A binder to this site on an RNA polymerase sigma factor from Eubacteriales faced a mixed chemical problem. The largely helical surface placed aromatic and aliphatic side chains beside arginines and a run of acidic residues, so covering the nonpolar parts also meant taking water away from charged groups.

Target sequence: MMECDLILQAQNGNTEAMNRLIIHYYPMVFAFFYRNTNQYHQSKDLTQEVFIKMVVAISKYRPQSKFKSWLFTIASNHLKNYYRSRSRHPEPAELEENIPASFDEAEEIAVRNDIRDALLELPREQKEVIILHYYQEFSFREIAEITGENESTLKARARYGLNKLRSKWGGS

Starting nanobody (VHH): DVQLQESGGGLVQAGGSLRLSCAASGSVRFYDIVGWWRQAPGKEREFVARIFILGKIKLADSVKGRFTISIDSAENTLALQMNRLKPEDTAVYYCFALVFKRYWGQGTQVTVSS

Computed backbone of the complex, before any changes:
Amino acid sequence: MMECDLILQAQNGNTEAMNRLIIHYYPMVFAFFYRNTNQYHQSKDLTQEVFIKMVVAISKYRPQSKFKSWLFTIASNHLKNYYRSRSRHPEPAELEENIPASFDEAEEIAVRNDIRDALLELPREQKEVIILHYYQEFSFREIAEITGENESTLKARARYGLNKLRSKWGGS
Amino acid sequence: DVQLQESGGGLVQAGGSLRLSCAASGSVRFYDIVGWWRQAPGKEREFVARIFILGKIKLADSVKGRFTISIDSAENTLALQMNRLKPEDTAVYYCFALVFKRYWGQGTQVTVSS
Repeated sequence: MMECDLILQAQNGNTEAMNRLIIHYYPMVFAFFYRNTNQYHQSKDLTQEVFIKMVVAISKYRPQSKFKSWLFTIASNHLKNYYRSRSRHPEPAELEENIPASFDEAEEIAVRNDIRDALLELPREQKEVIILHYYQEFSFREIAEITGENESTLKARARYGLNKLRSKWGGS
Repeated sequence: DVQLQESGGGLVQAGGSLRLSCAASGSVRFYDIVGWWRQAPGKEREFVARIFILGKIKLADSVKGRFTISIDSAENTLALQMNRLKPEDTAVYYCFALVFKRYWGQGTQVTVSS
């Protein structure tokens, strides 16, 4: 794996290495914001802002933690800032179209809407833990590092959130 | 972008079995939903099976008890095990993944002869 070499080169000012790190992590960070906010255009902006912060801070990254965990600490903090600023500057309704979403089978659209609705029903703290654990594949110990919360609280949030999602979708 | 590649299709006698696989770029667990649809000649594409990454499997009524959908973590693939195949199962089978938009594979032909 060349990631540790890319990180070192990026820390030393190599712009190609930095760009390769951004390209590699961009879909993961975008999906993190999109699943948490259900806002397509806002998630693009939040993702770009995280990578600006990554570029500024990468010289301070130390390999005691995994790079993905360090990057998602930046993303999680930025999500919290987004939530605070949202109350001052209300965002438009979530019904933005996913461009270039093509028109497909009615069943596919219904399933996507059910996922969107189910995630919207979760408290923000439960939703974030579920996204970090099940989609981003972080351990609860890593999530504790990312969020600053204790591991037992995170396990409980994940359990409650996942149970709610499963019961909504017709259990067993 | 997401790339999906199906494999495992072919010709099989009625009553036989086939196993389809779908390889995805990146981790299969990255997506919200992964699954299978099929299209028989002259018919509309129809749902076969899906896995919600956070939850439950769903199968179309026409394949319940005969088909099994699973994620193979070691291979990083989505699988469809098809047992007790019938001529009406003849179709092109498409792998499907959904995250912020939907993605389709190119399809693999399954032909069930009587």

All structures here were computed rather than measured, and every effect on binding is a prediction drawn from them. Residues are numbered sequentially along each chain, without an antibody scheme. Each design was made from the current lead, the best sequence up to that point.

## Design 1: positions 32 and 52

Mutating aspartate 32 to asparagine and phenylalanine 52 to threonine was expected to reduce affinity greatly. In CDR1, Asp32 had formed a salt bridge with target Arg35 and a hydrogen bond to target Tyr135, while Phe52 in CDR2 lay against target Val111 and Trp169. The variant could not be placed reliably on the target. Losing the charge, the ring or both may have been responsible.

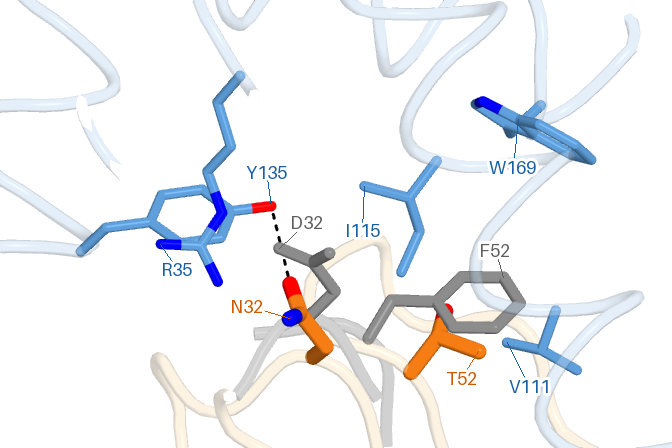
Aspartate 32 to asparagine and phenylalanine 52 to threonine, with old side chains in gray, new ones in orange, and target residues including Arg35, Val111, Tyr135 and Trp169 in blue. The close-ups each come from a single predicted structure, whose polar contacts are dashed; only those that persist from model to model count as bonds in the text.

## Design 2: position 99

The calculation favored valine 99 to phenylalanine, and this design became the current lead. The CDR3 valine had only grazed target Tyr34 and Arg35. Phenylalanine packed against both and against target Ala31, and its backbone formed hydrogen bonds to target Arg112 and Arg116. Binder Asn76 also gained a hydrogen bond to target Glu137. The ring probably filled space that the short, branched valine could not reach.

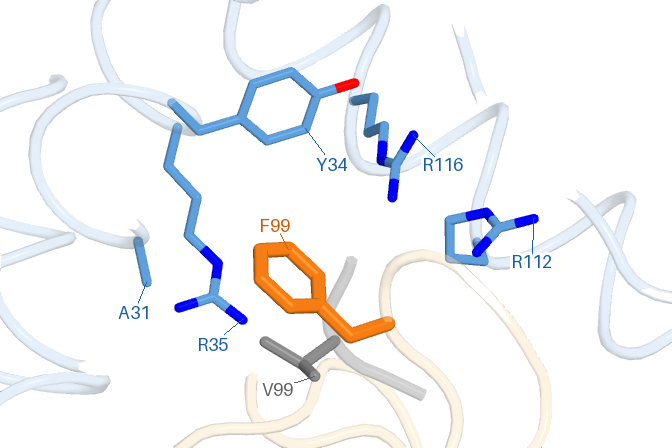
Valine 99 to phenylalanine beside target Ala31, Tyr34, Arg35, Arg112 and Arg116.

## Design 3: positions 31 and 54

Tyrosine 31 to glutamine with leucine 54 to valine was far inferior by the score. Tyr31 in CDR1 had made only light contact with target Arg35 and Tyr135, whereas Leu54 in CDR2 sat among target Ile130, Tyr134, Tyr135 and Trp169. No dependable complex emerged. Valine may have been too short for that hydrophobic cluster, although the loss of the tyrosine ring could also have mattered.

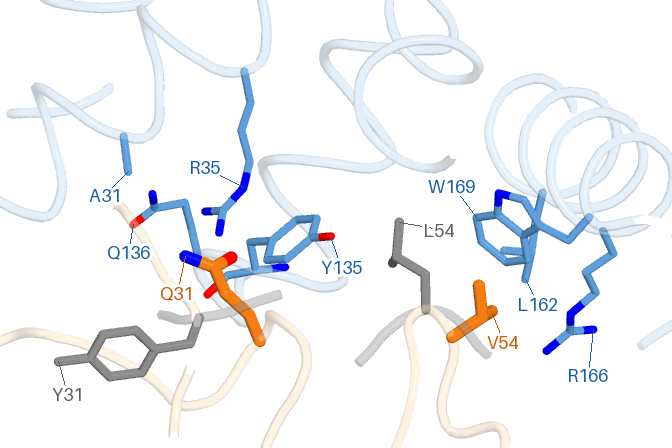
Leucine 54 to valine and tyrosine 31 to glutamine, overlaid on the earlier pose near target Arg35, Tyr135, Leu162 and Trp169.

## Design 4: positions 27 and 31

Serine 27 to lysine and tyrosine 31 to methionine, both in CDR1, were together disfavored by the calculation. Serine's hydrogen bond to target Glu137 gave way to a glancing lysine contact with target Met28, and Met31 only brushed target Arg35. Binder Phe30 gained packing on target Met28, but binder Leu54 lost target Ile130, and binder Asn76 lost its bond to Glu137. Weaker engagement of that glutamate may have contributed, since the new positive charge did not pair with it.

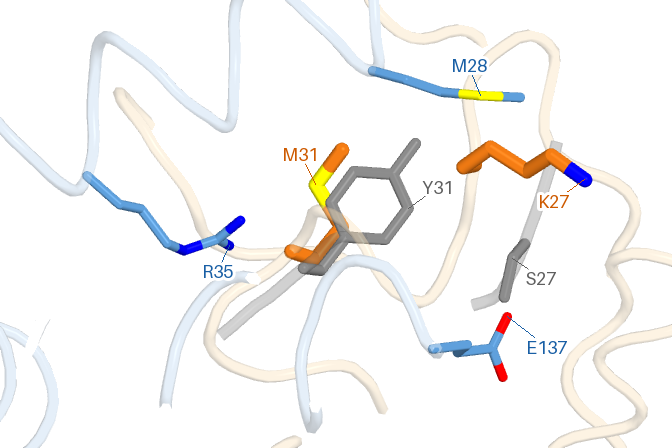
Serine 27 to lysine and tyrosine 31 to methionine with target Met28, Arg35 and Glu137.

## Design 5: positions 29, 30 and 101

A large drop in affinity was predicted for arginine 29 to alanine, phenylalanine 30 to arginine and lysine 101 to glycine. In CDR1, Arg29 had rested against target Glu137, and Phe30 had covered target Pro27 and Ala31 while its backbone bonded to target Arg35. Lys101 in CDR3 had scarcely met the target. The variant's position was uncertain, but a positive charge on a nonpolar patch near a target arginine was a plausible liability.

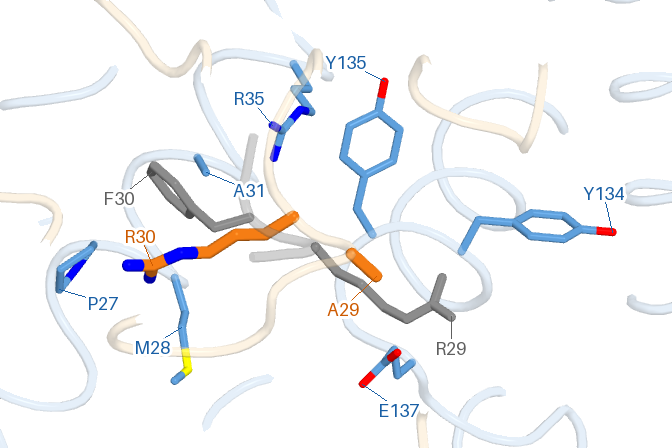
Phenylalanine 30 to arginine and arginine 29 to alanine near target Pro27, Ala31, Arg35 and Glu137.

## Design 6: positions 53 and 100

Isoleucine 53 to proline and phenylalanine 100 to leucine were together expected to enhance affinity, and both joined Phe99 in the current lead. Pro53 in CDR2 kept the contact with target Tyr135, and Leu100 in CDR3 kept those with target Phe30, Tyr34 and Tyr40. Binder Asn76 lost its hydrogen bond to target Glu137. These contacts did not explain the gain, though proline may have stiffened its loop in a useful shape.

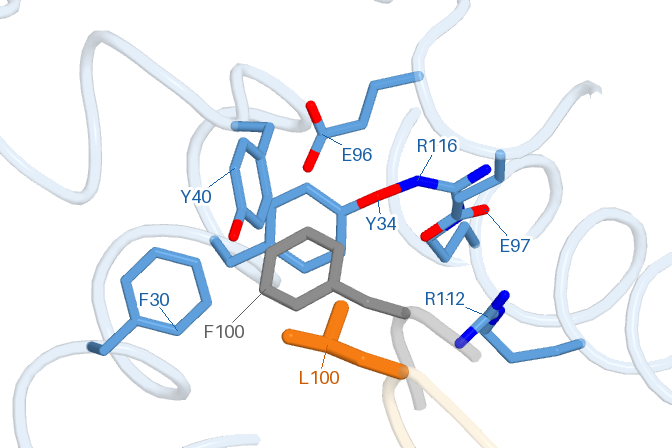
Phenylalanine 100 to leucine alongside target Phe30, Tyr34 and Tyr40.

## Design 7: position 99

Phenylalanine 99 to leucine was strongly disfavored by the calculation. The ring had spanned target Phe30, Ala31, Tyr34 and Arg35, whereas leucine retained only Ala31 and lost the backbone hydrogen bond to target Arg112. New packing between binder Phe30 and target Met28 did not compensate. Taken with the earlier valine, this suggested that the position needed the reach and flat face of a ring as well as hydrophobicity.

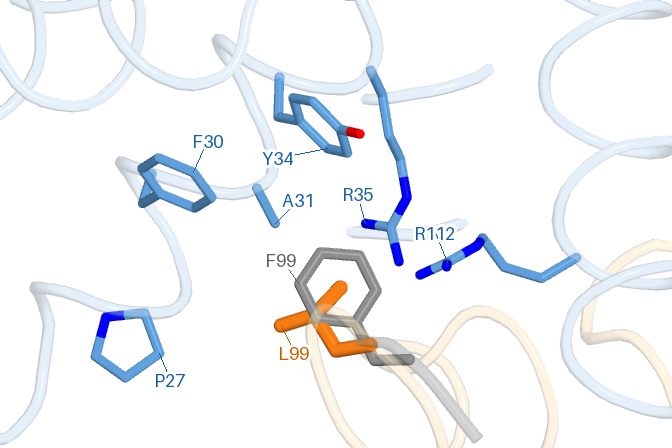
Phenylalanine 99 to leucine among target Phe30, Ala31, Tyr34, Arg35 and Arg112.

## Design 8: position 50

Arginine 50 to tyrosine left predicted affinity essentially unchanged and was not carried forward. In the current lead, this CDR2 arginine only skimmed target Glu108 and Val111. Tyrosine settled against Val111, while binder Lys58 and Leu100 picked up target Glu107 and Ile99, respectively. Those gains appeared to be offset elsewhere: binder Asp32 and Phe99 lost contacts with target Arg112, and framework Trp37 lost its packing on target Asp104.

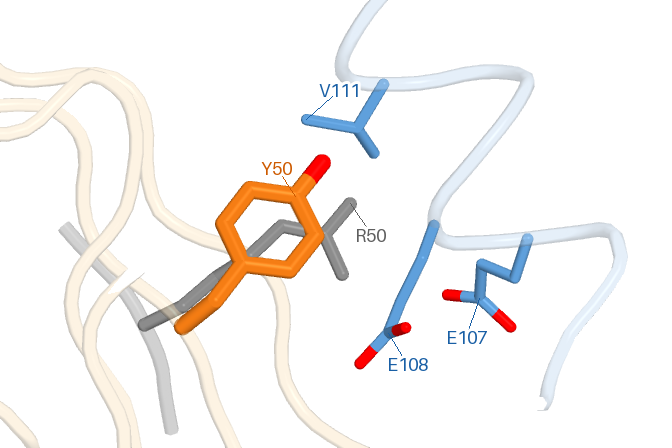
Arginine 50 to tyrosine next to target Glu107, Glu108 and Val111.

## Design 9: position 32

On its own, aspartate 32 to asparagine was expected to reduce affinity sharply. Asp32 had paired with target Arg35 and lain against target Arg112, and the variant found no convincing binding mode. Asparagine is nearly the same size but neutral, so the result pointed to a need for negative charge among these arginines. This mutation could have sufficed to explain design 1, leaving the effect of threonine at binder position 52 unknown.

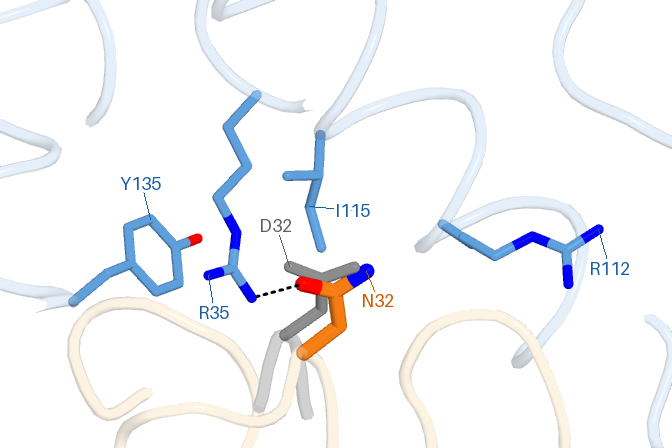
Aspartate 32 to asparagine with target Arg35, Arg112, Ile115 and Tyr135.

## Design 10: positions 27 and 31

With serine 27 to arginine and tyrosine 31 to serine, the design was far inferior by the score. Ser27 had hydrogen-bonded to target Glu137, and Tyr31 had lightly touched target Arg35 and Tyr135. No trustworthy placement was obtained. As in design 4, a long cation arrived as a ring was removed, so either change might have unsettled CDR1.

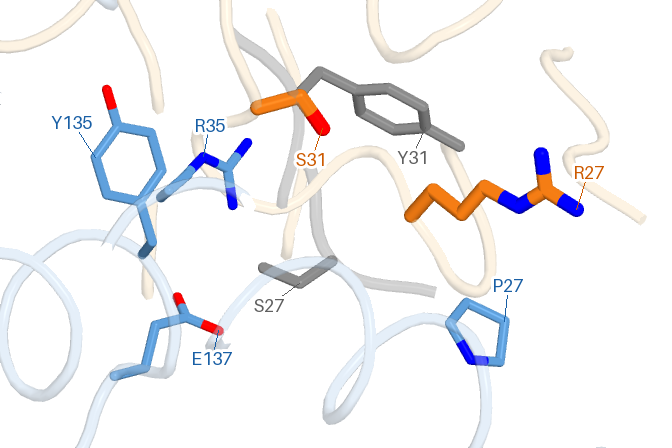
Serine 27 to arginine and tyrosine 31 to serine, superimposed on the earlier pose with target Pro27, Arg35, Tyr135 and Glu137.

## Design 11: positions 30, 50 and 102

The calculation heavily disfavored the combination of phenylalanine 30 to aspartate, arginine 50 to isoleucine and arginine 102 to histidine. Binder Phe30 had covered target Pro27 and Ala31, Arg50 had been close to target Glu108, and Arg102 in CDR3 had leaned on target Glu105. The new complex was too uncertain to read. A carboxylate would be expected to suit the nonpolar patch poorly, and removing the arginines probably weakened attraction to the acidic helix.

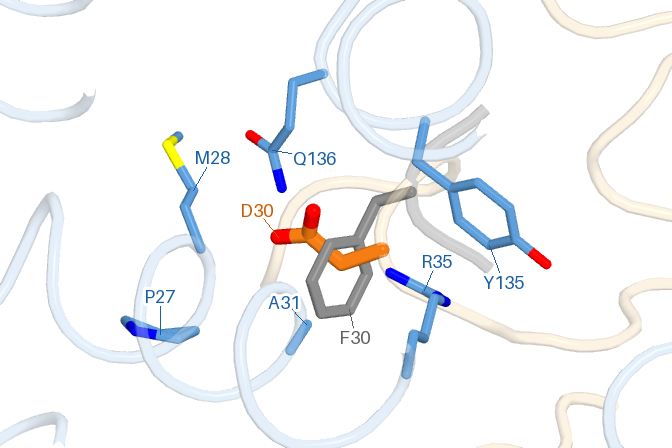
Phenylalanine 30 to aspartate beside target Pro27, Met28, Ala31 and Arg35.

## Design 12: positions 27, 33 and 102

Serine 27 to isoleucine, isoleucine 33 to leucine and arginine 102 to glycine were jointly predicted to reduce affinity by a wide margin. The mutations removed the hydroxyl at a position bonded to target Glu137 and the side chain resting on target Glu105. Ile33 in CDR1 had made only marginal contact with target Glu108 and Arg112. With no reliable model of the variant, the loss of polar partners remained just one possible cause.

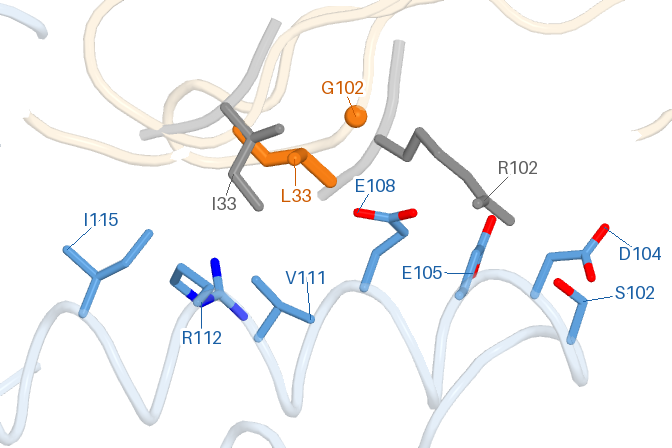
Arginine 102 to glycine and isoleucine 33 to leucine, laid over the earlier pose near target Glu105, Glu108, Val111 and Arg112.

## Design 13: positions 31, 58 and 96

Tyrosine 31 to tryptophan, lysine 58 to glutamine and phenylalanine 96 to tyrosine gave a design superior by the score, and all three passed into the current lead. Tyr96 in CDR3 preserved the packing against target Glu108 and added a hydrogen bond to it. Trp31 still only grazed target Arg35 and Tyr135, and position 58 in CDR2 had no persistent contact before or after. Binder Arg29, Pro53 and Leu54 gained packing on target Tyr134, Ile115 and Leu162, respectively. A hydroxyl meeting a carboxylate offered the most direct explanation, but that mutation was never tested alone.

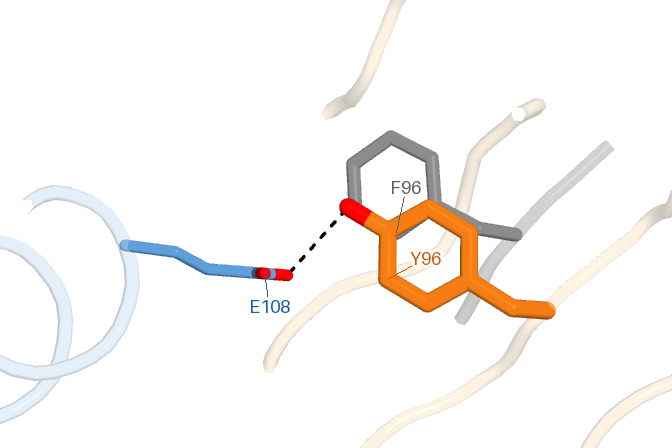
Phenylalanine 96 to tyrosine with target Glu108.

## Design 14: positions 32, 52 and 53

Aspartate 32 to tryptophan, phenylalanine 52 to arginine and proline 53 to phenylalanine were strongly disfavored by the calculation. Asp32 had by then formed salt bridges with target Arg35 and Arg116. Phe52 had covered target Val111 and Ile115, and Pro53 had met target Ile115 and Tyr135. The variant had no well-defined placement. Loss of the carboxylate fitted the result of design 9, while added bulk and a charge facing aliphatic residues may have compounded it.

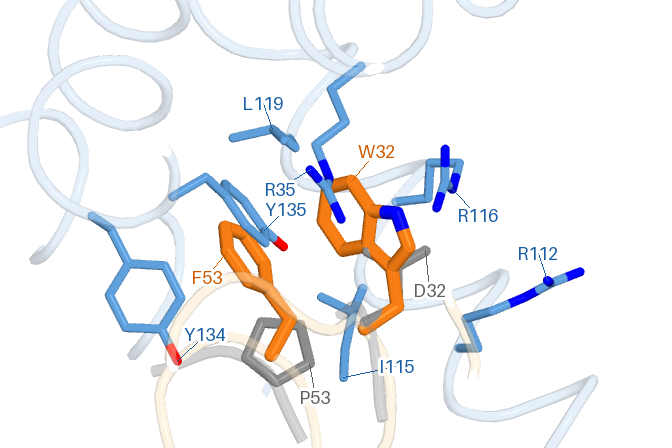
Aspartate 32 to tryptophan and proline 53 to phenylalanine, overlaid on the earlier pose with target Arg35, Ile115, Arg116 and Tyr135.

## Design 15: positions 27, 29 and 98

Serine 27 to glycine, arginine 29 to asparagine and leucine 98 to phenylalanine came out about level by the score, so the current lead stood. Glycine gave up the hydrogen bond to target Glu137, but Asn29 formed one instead, while losing arginine's contact with target Tyr134. Phe98 in CDR3 kept target Arg112 and added target Glu108 and Ile109, and binder Phe52 lost target Ile115. The exchanges seemed to balance, suggesting that Glu137 could be served from either CDR1 position.

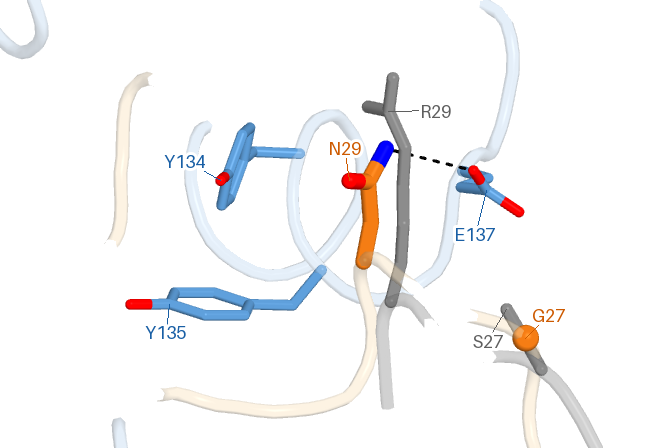
Arginine 29 to asparagine and serine 27 to glycine near target Tyr134, Tyr135 and Glu137.

## Design 16: positions 30, 31 and 53

Phenylalanine 30 to methionine, tryptophan 31 to tyrosine and proline 53 to leucine were together expected to reduce affinity. Met30 kept target Pro27 and the backbone bond to target Arg35 but traded target Ala31 for Met28. Tyr31 remained peripheral, and Leu53 added target Leu119. Binder Arg29 left target Tyr134 and formed a salt bridge with target Glu137, which lost its hydrogen bond from binder Ser27. These mixed changes gave no clear cause for the decline.

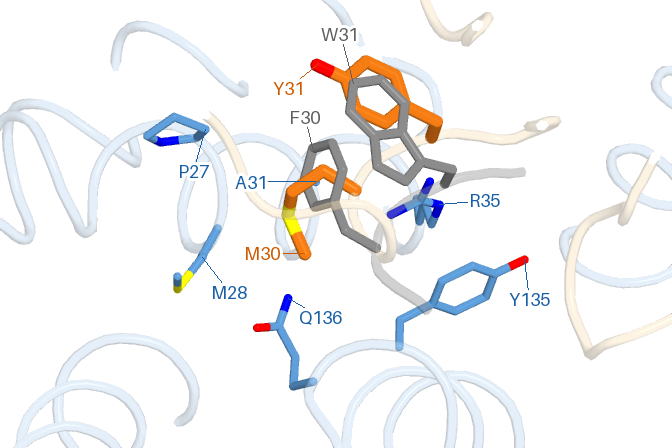
Phenylalanine 30 to methionine and tryptophan 31 to tyrosine with target Pro27, Met28, Ala31, Arg35 and Tyr135.

## The resulting nanobody

Design 13 was the best overall: DVQLQESGGGLVQAGGSLRLSCAASGSVRFWDIVGWWRQAPGKEREFVARIFPLGKIQLADSVKGRFTISIDSAENTLALQMNRLKPEDTAVYYCYALFLKRYWGQGTQVTVSS

It carried tyrosine 31 to tryptophan, isoleucine 53 to proline, lysine 58 to glutamine, phenylalanine 96 to tyrosine, valine 99 to phenylalanine and phenylalanine 100 to leucine. It was far superior to the starting nanobody by the score, although its interface was predicted with only moderate confidence.

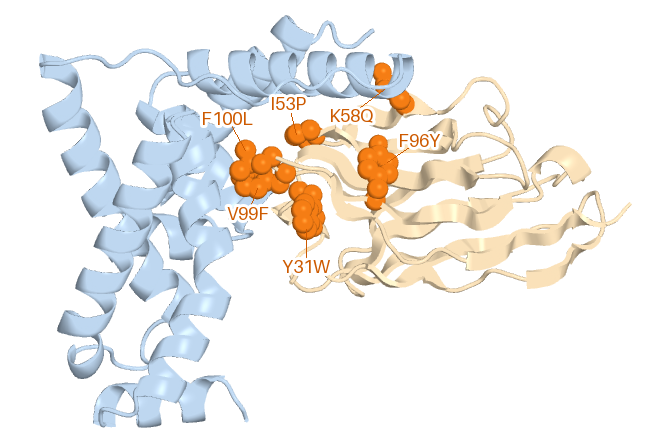
The whole final complex, with the target in pale blue, the binder in pale orange and side chains that differ from the start as orange spheres.

## What the predictions favored

The clearest preferences, each isolated by a single mutation, were for a negatively charged aspartate at binder position 32, facing target Arg35 and Arg116, and a phenylalanine ring at 99, against target Phe30, Ala31, Tyr34 and Arg35.

Support for the rest came from combined mutations and modeled contacts. The favored binder placed Phe30 over target Pro27 and Ala31, and Leu100 against the target's aromatic cluster around Tyr34. Its nonpolar Phe52, Pro53 and Leu54 covered the surface formed by target Val111, Ile115, Tyr134, Tyr135 and Trp169. It met target Glu105 and Glu108 with hydrogen-bond donors and cations, notably Tyr96 and Arg102, and offered target Glu137 a small polar partner at position 27 or 29. Binder positions 50 and 98 accepted aromatic rings without net gain.

Above all, the predictions argued against neutralizing binder position 32 or using a smaller aliphatic residue at 99. More tentatively, they disfavored a charge at 30, a bulky residue at 27, a shorter side chain at 54, removal of the rings at 31 and 52, and loss of the arginine at 102.